# A nanobody against the urease accessory protein UreE

The surface this nanobody covers is a patch built mostly of strands and loops, with charged, polar and nonpolar side chains intermixed. It belongs to UreE, a urease accessory protein from Bacteroidota, and the sequence shown may be a single domain of it.

Target: MIIREKLGTLTSFDIGARTIDHLCLEWFEKGKRILHKRTAQGREVILKFLKERPELQQDDVLYEDDHCLIVVQIEPCDVLVIQPKTMYEMALACYEIGNKHLPLFFQDDELLIPYEAPLHRMLQALGFQCEVQVRRLLYQLKTTVSPHAHTGSGSLFSKILQFTNASSNE

Starting nanobody: EVQLVESGGGLVQPGRSLTLSCAASGFTIDTYIMGWYRQAPGKQRELVAAISRFGSFIADSVKGRFTISRDNAKNSIYLQMNSLRPEDTALYYCAAKAPLSSKKYWGQGTQVTVSS

Predicted structure:
């Protein structure tokens, strides 16, 4: 079947005697415009979201009929967890992770990042207290900042010089 | 060929215990994320527990009664279910995925029925 839009969140539906099937998604699949998957009950589903931002979430309803609903379920994965002790530590962690353009999640007063062994080593080298857990990645922190070209690494003066040079080719 | 084979389901009285087993073949469970799901008639399929080499997750609905474990030597995971209640009646599925993979493998399920 082909799905072109989500219908809403499950809490707004009267399920009645209908059955619930699940479209299981990894965290990195939540924003894909086109996705071909099989539901937990084995139904083939093709997502074709032509709208600007198809941000699927846990318990989103994708399909309903007289007999069943198809509902989004986000899968658990290995995550790096940072528990900042102060607001200053929170700010530093968000800044460092954001500066590297890594996906960053905020859940239960913790910062969560998808596990990668090189990332784990990098965060430890930067002095962050982090550990690996099994969690569901649900609430990603979004950015609205358009990318700016950088030709110097780590220097404010380099950024200023690049900003004064219009149409820099890098 | 990847296969997951569940066992240990059955009919039990409330308050009793069961241990479910899931034997994996075609891959080594060490680096995989393994889990137990259940679905009762007319309910959502729900994640009950998950385990990887880094740790485990237990759903709030069964916390304190269920535990998950793994045995790499037997390439198997287990769900220990204590203090069983009628609402635990469901078809229980073993599931496995590699990290960062979009492919998920399912077992056929084992029925657990709690009634007196």

All complexes here are modeled, and all binding outcomes are predictions rather than measurements. Numbering runs sequentially along each chain, not by an antibody scheme. Each variant is made from, and compared with, the best design so far: the current lead.

## The CDR3 and CDR2 loops

K104D reverses a charge in the binder's CDR3. The starting design has no reliable placement on UreE, so the lysine's contacts are unknown. Per the model, binding moves downward, and the starting design stays. The variant cannot be placed either, leaving no contacts to explain the loss.

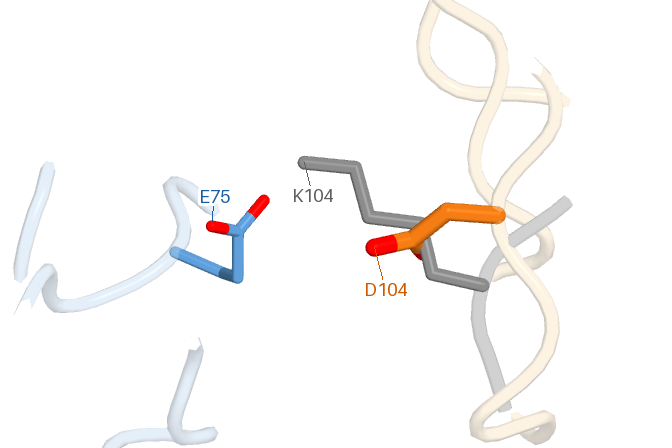
K104D with target E75, showing the old side chain in gray, the new one in orange and the target in blue. In every panel, a dashed line is a polar contact in that particular model; the text follows the consensus of the predictions, so the two can differ.

S56T+L100I changes CDR2 and CDR3 together, again at residues with no known partners. Carrying both, the modeled complex appears more stable, and this variant becomes the current lead. T56 only grazes target V134, while I100 makes no lasting contact. This comparison cannot divide the credit between them.

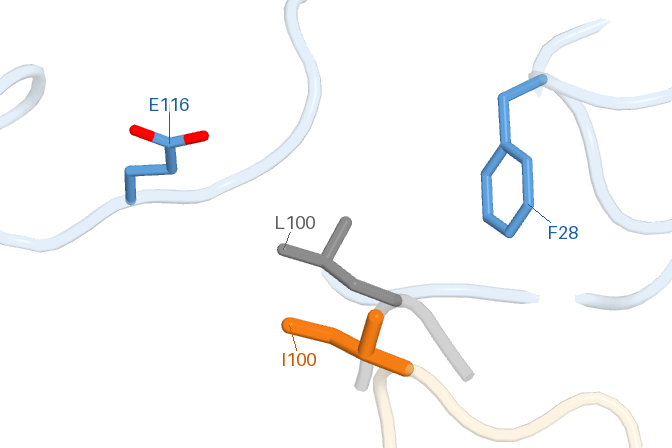
L100I with target F28 and E116.

F54I replaces a CDR2 ring that rests against target D78, Y115 and V132. Put simply, the change is predicted to make the binder stick far more tightly, and it is carried forward. I54 meets the same residues. Elsewhere, binder T56 gains a backbone-to-backbone hydrogen bond with target V134, while binder A50 loses its contact with target P76. The compact, branched side chain probably fits this site better, letting the neighboring backbone settle against the target strand.

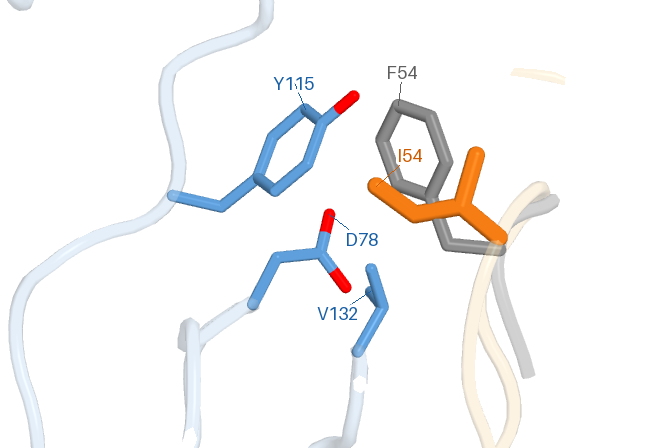
F54I with target D78, Y115 and V132, the old binder laid onto the new pose.

## Around target E75, P76 and C77

I33F puts an aromatic ring in CDR1, where isoleucine lies against target P76 and C77. The variant shows sharply reduced predicted binding and is dropped. It no longer docks in a dependable way, perhaps because the rigid ring needs more room than this site offers.

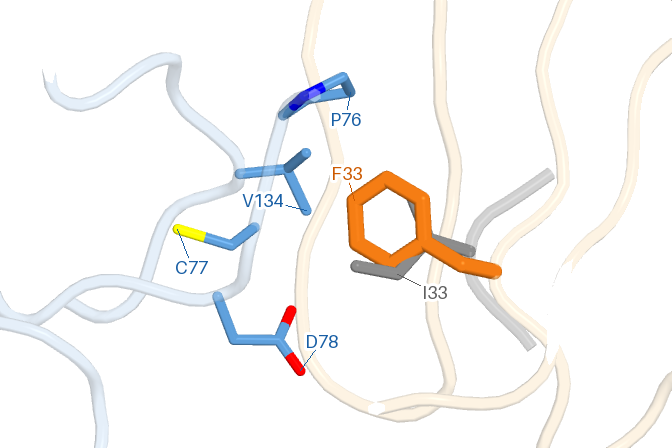
I33F with target P76, C77, D78 and V134.

K97Y replaces a CDR3 lysine that touches target E26 and E75 and forms a salt bridge with E26. Computed binding falls far below that of the current lead, so K97 stays. The tyrosine still touches both glutamates and hydrogen-bonds to E26, as binder S102 now does too. Neutral hydrogen bonds apparently cannot stand in for a positive charge between acidic side chains.

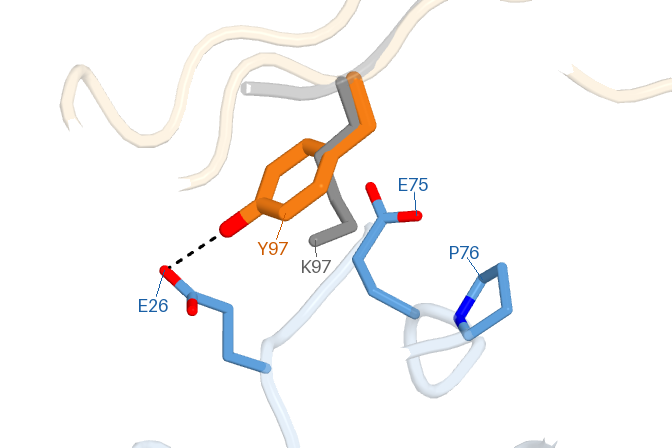
K97Y with target E26, E75 and P76.

T31Q+I33L alters CDR1, where T31 has no steady partner and I33 meets target P76 and C77. With this pair, the modeled complex appears more stable, making it the current lead. Q31 also lacks a steady partner, but L33 keeps the old contacts and reaches target V134. Binder K97 gains a hydrogen bond to the backbone of target P76, and binder S102 gains one to target E26. Leucine has isoleucine's volume but branches farther out, so a better fit is plausible, although neither change is tested alone.

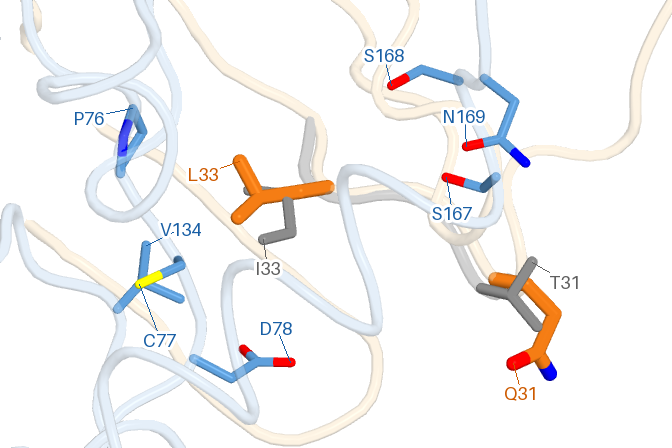
T31Q+I33L with target P76, C77, D78, V134 and S167 to N169.

## Around target D78, V132 and V134

I54Y+T56S changes both the isoleucine against target D78, Y115 and V132 and the threonine whose backbone bonds to target V134. The pair is expected to make the binder stick far less tightly and is not kept. The model finds no convincing placement. Tyrosine restores a ring at position 54, which may fit poorly as phenylalanine seemed to, but the serine may also contribute.

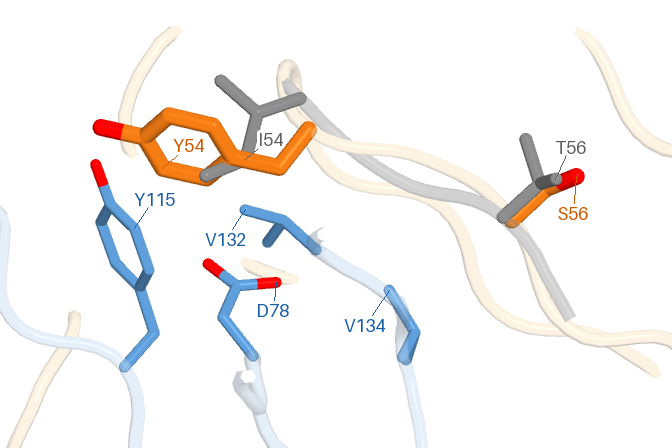
I54Y+T56S with target D78, Y115, V132 and V134.

S52P+K104G replaces a serine that hydrogen-bonds to target D78 and a lysine that, in the current lead, forms a salt bridge with target E75. The variant shows greatly reduced binding in the model and is set aside. Its position on UreE is uncertain. Proline has no hydroxyl and glycine no charge, and both alter backbone flexibility, so either could be responsible.

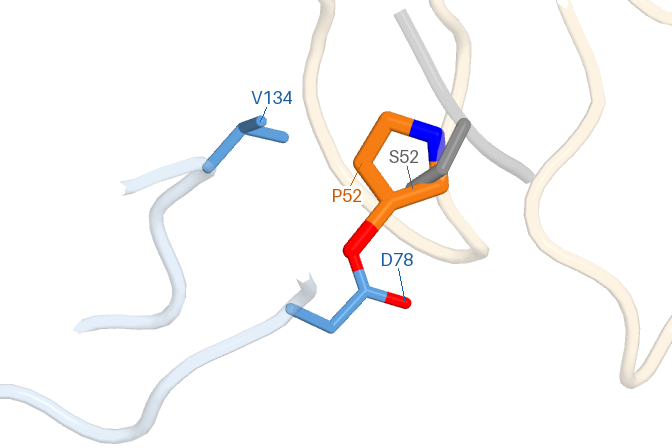
S52P with target D78 and V134.

S52D+I54V changes that same serine along with the isoleucine touching target D78, Y115 and V132. Per the model, binding moves steeply downward, and the current lead stands. No trustworthy complex emerges. Aspartate would plausibly repel target D78, while valine, a carbon shorter than isoleucine, may leave its site underfilled.

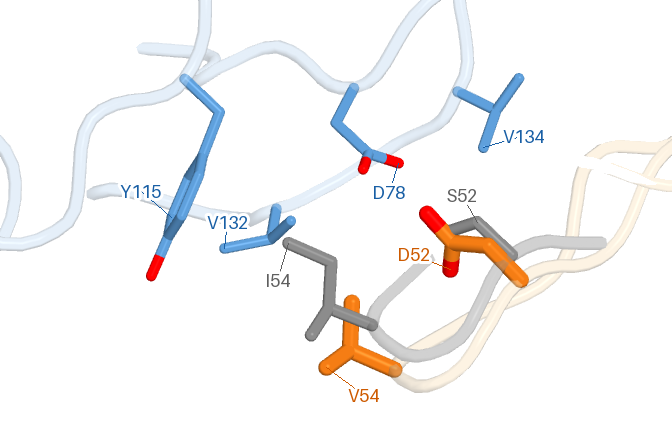
S52D+I54V laid onto the earlier design's pose, with target D78, Y115, V132 and V134.

I54P+F57V replaces that isoleucine and a phenylalanine resting on target V134. Carrying these changes, the predicted complex appears far less stable, and neither is retained. The binder has no well-defined placement. Proline may distort CDR2, and valine offers less nonpolar surface than the ring, but the effects cannot be separated.

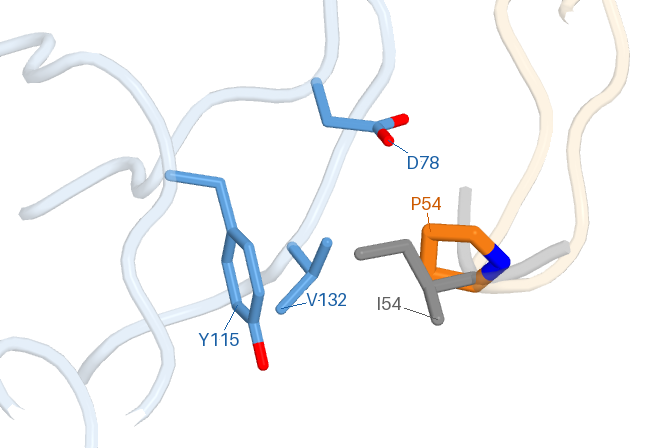
I54P laid onto the earlier design's pose, with target D78, Y115 and V132.

L33W+A50M enlarges the leucine against target P76, C77 and V134 and an alanine that just brushes V134. The prediction is a binder that sticks much less tightly, so both changes are discarded. It cannot be docked with confidence. Crowding is a reasonable inference, in keeping with I33F, though the methionine may share the blame.

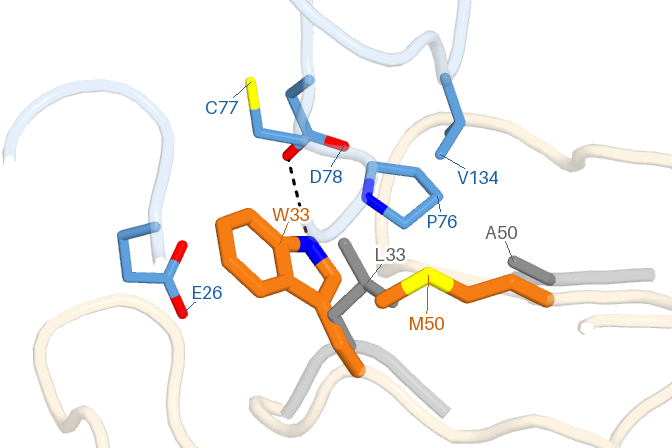
L33W+A50M with target E26, P76, C77, D78 and V134.

## The CDR2 contacts and the target's glutamates

I54L+K97H changes the isoleucine at target D78, Y115 and V132, plus the lysine that pairs with target E26, touches E75 and bonds to the P76 backbone. This variant shows much weaker predicted binding and is rejected. No reliable arrangement is found. Histidine is shorter than lysine and mostly uncharged at neutral pH, so it probably forfeits the salt bridge. Leucine's own effect remains unknown.

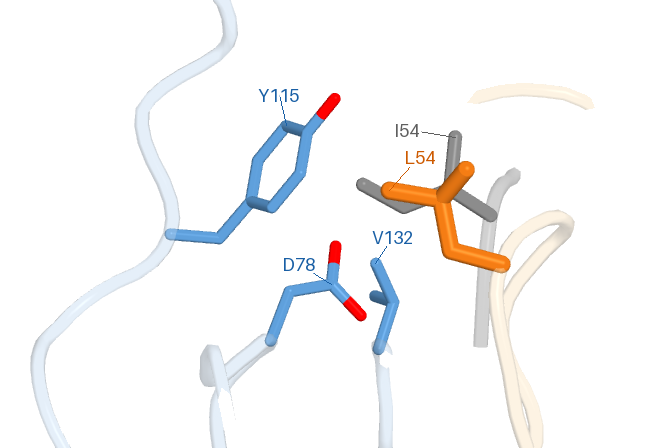
I54L with target D78, Y115 and V132.

T56S, now on its own, removes a methyl group from the residue whose backbone bonds to target V134. Modeled binding moves downward, so T56 stays. Serine keeps the backbone bond, but binder L33 loses target C77, and the hydrogen bonds from binder K97 to target P76 and from binder S102 to target E26 disappear. Threonine's branching favors an extended backbone and may steady the wider interface. This suggests that S56T contributed to the earlier gain from S56T+L100I.

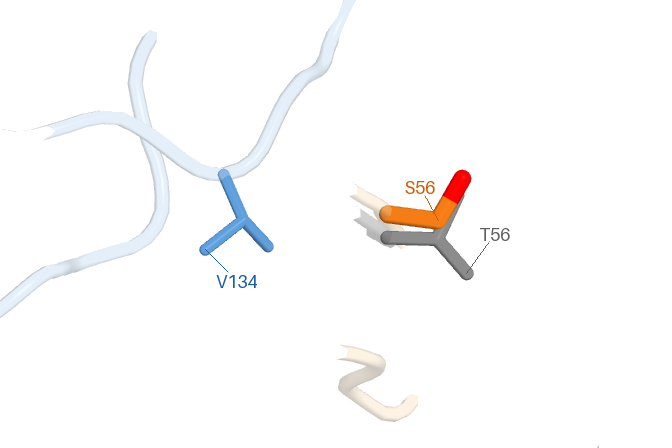
T56S with target V134.

K104Y replaces the lysine that lies against target E75 and forms a salt bridge with it. With tyrosine there, the computed complex appears far less stable, and K104 is kept. The ring still touches E75, but the salt bridge is gone. Binder L33 also loses target C77, and framework Q44 loses its contact with target I20 and its hydrogen bond to target Q73. As at position 97, charge seems to matter beyond mere contact, which also fits K104D.

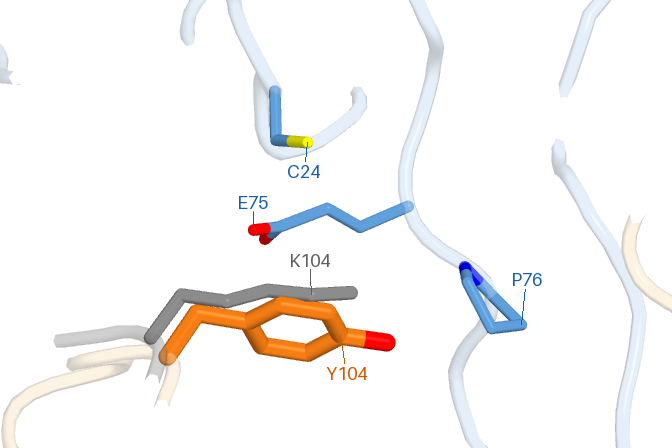
K104Y with target C24, E75 and P76.

I54F+F57L returns phenylalanine to the site at target D78, Y115 and V132 and replaces the ring on target V134. Put simply, the binder is predicted to stick far less tightly, and the current lead holds. Both new residues keep those partners, but the nanobody shifts. Binder Y37 gains a hydrogen bond to target E75, while binder Q39 loses its bond to the target I20 backbone and binder Q44 loses target L10 and D59. The decline agrees with the F54I result, though F57L may add to it. Side-chain shape in CDR2 seems to influence how the framework sits.

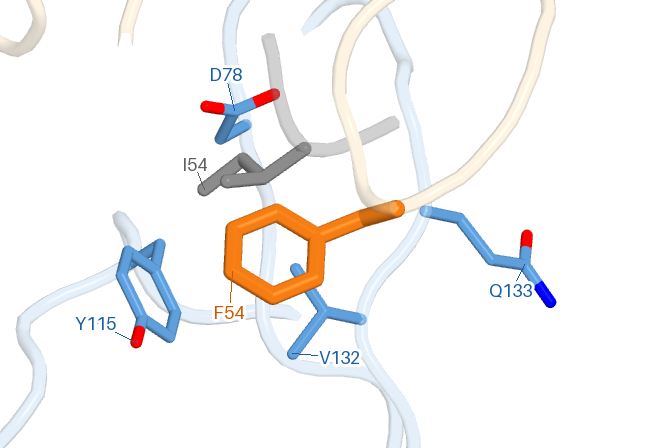
I54F with target D78, Y115, V132 and Q133.

## The whole interface

The best design overall is the starting nanobody with T31Q+I33L+F54I+S56T+L100I. Its predicted binding is far better than that of the start, and its interface is modeled with confidence.

Final nanobody: EVQLVESGGGLVQPGRSLTLSCAASGFTIDQYLMGWYRQAPGKQRELVAAISRIGTFIADSVKGRFTISRDNAKNSIYLQMNSLRPEDTALYYCAAKAPISSKKYWGQGTQVTVSS

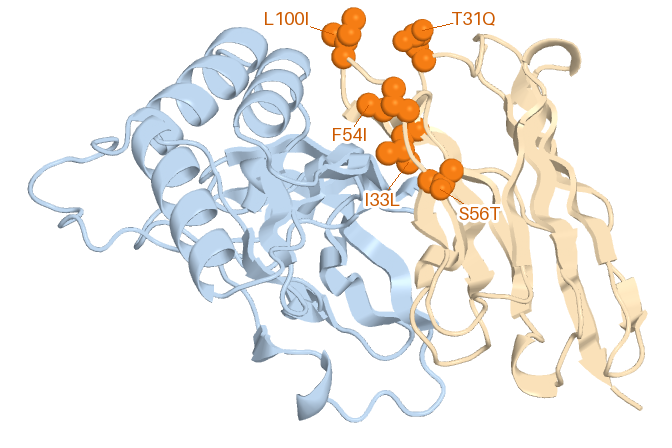
The final complex, with the target in pale blue, the binder in pale orange and side chains that differ from the start as orange spheres.

In CDR2, the predictions favor isoleucine at 54 against target D78, Y115 and V132, and threonine at 56, where the backbone pairs with target V134. Binder S52 offers a hydroxyl to target D78 and binder F57 covers target V134, though neither is tested alone. In CDR1, position 33 suits a medium-sized aliphatic side chain such as leucine against target P76, C77 and V134.

In CDR3, they favor lysines at 97 and 104, paired with target E26 and E75 respectively, with binder S102 also bonding to E26. The framework completes the interface: Q39, Q44 and R45 make hydrogen bonds to the target's strands, while L47 and W106 rest on target P76 and A40. Binder Q31 and I100 are carried along without evidence of a benefit of their own.

The predictions argue against aromatic rings at 33 and 54 and against giving up either lysine's charge. Less directly, they also disfavor proline at 52 or 54 and an acidic residue facing target D78. Keeping the same neighbors is not enough on this surface, where modeled binding seems to depend on matching shape and charge.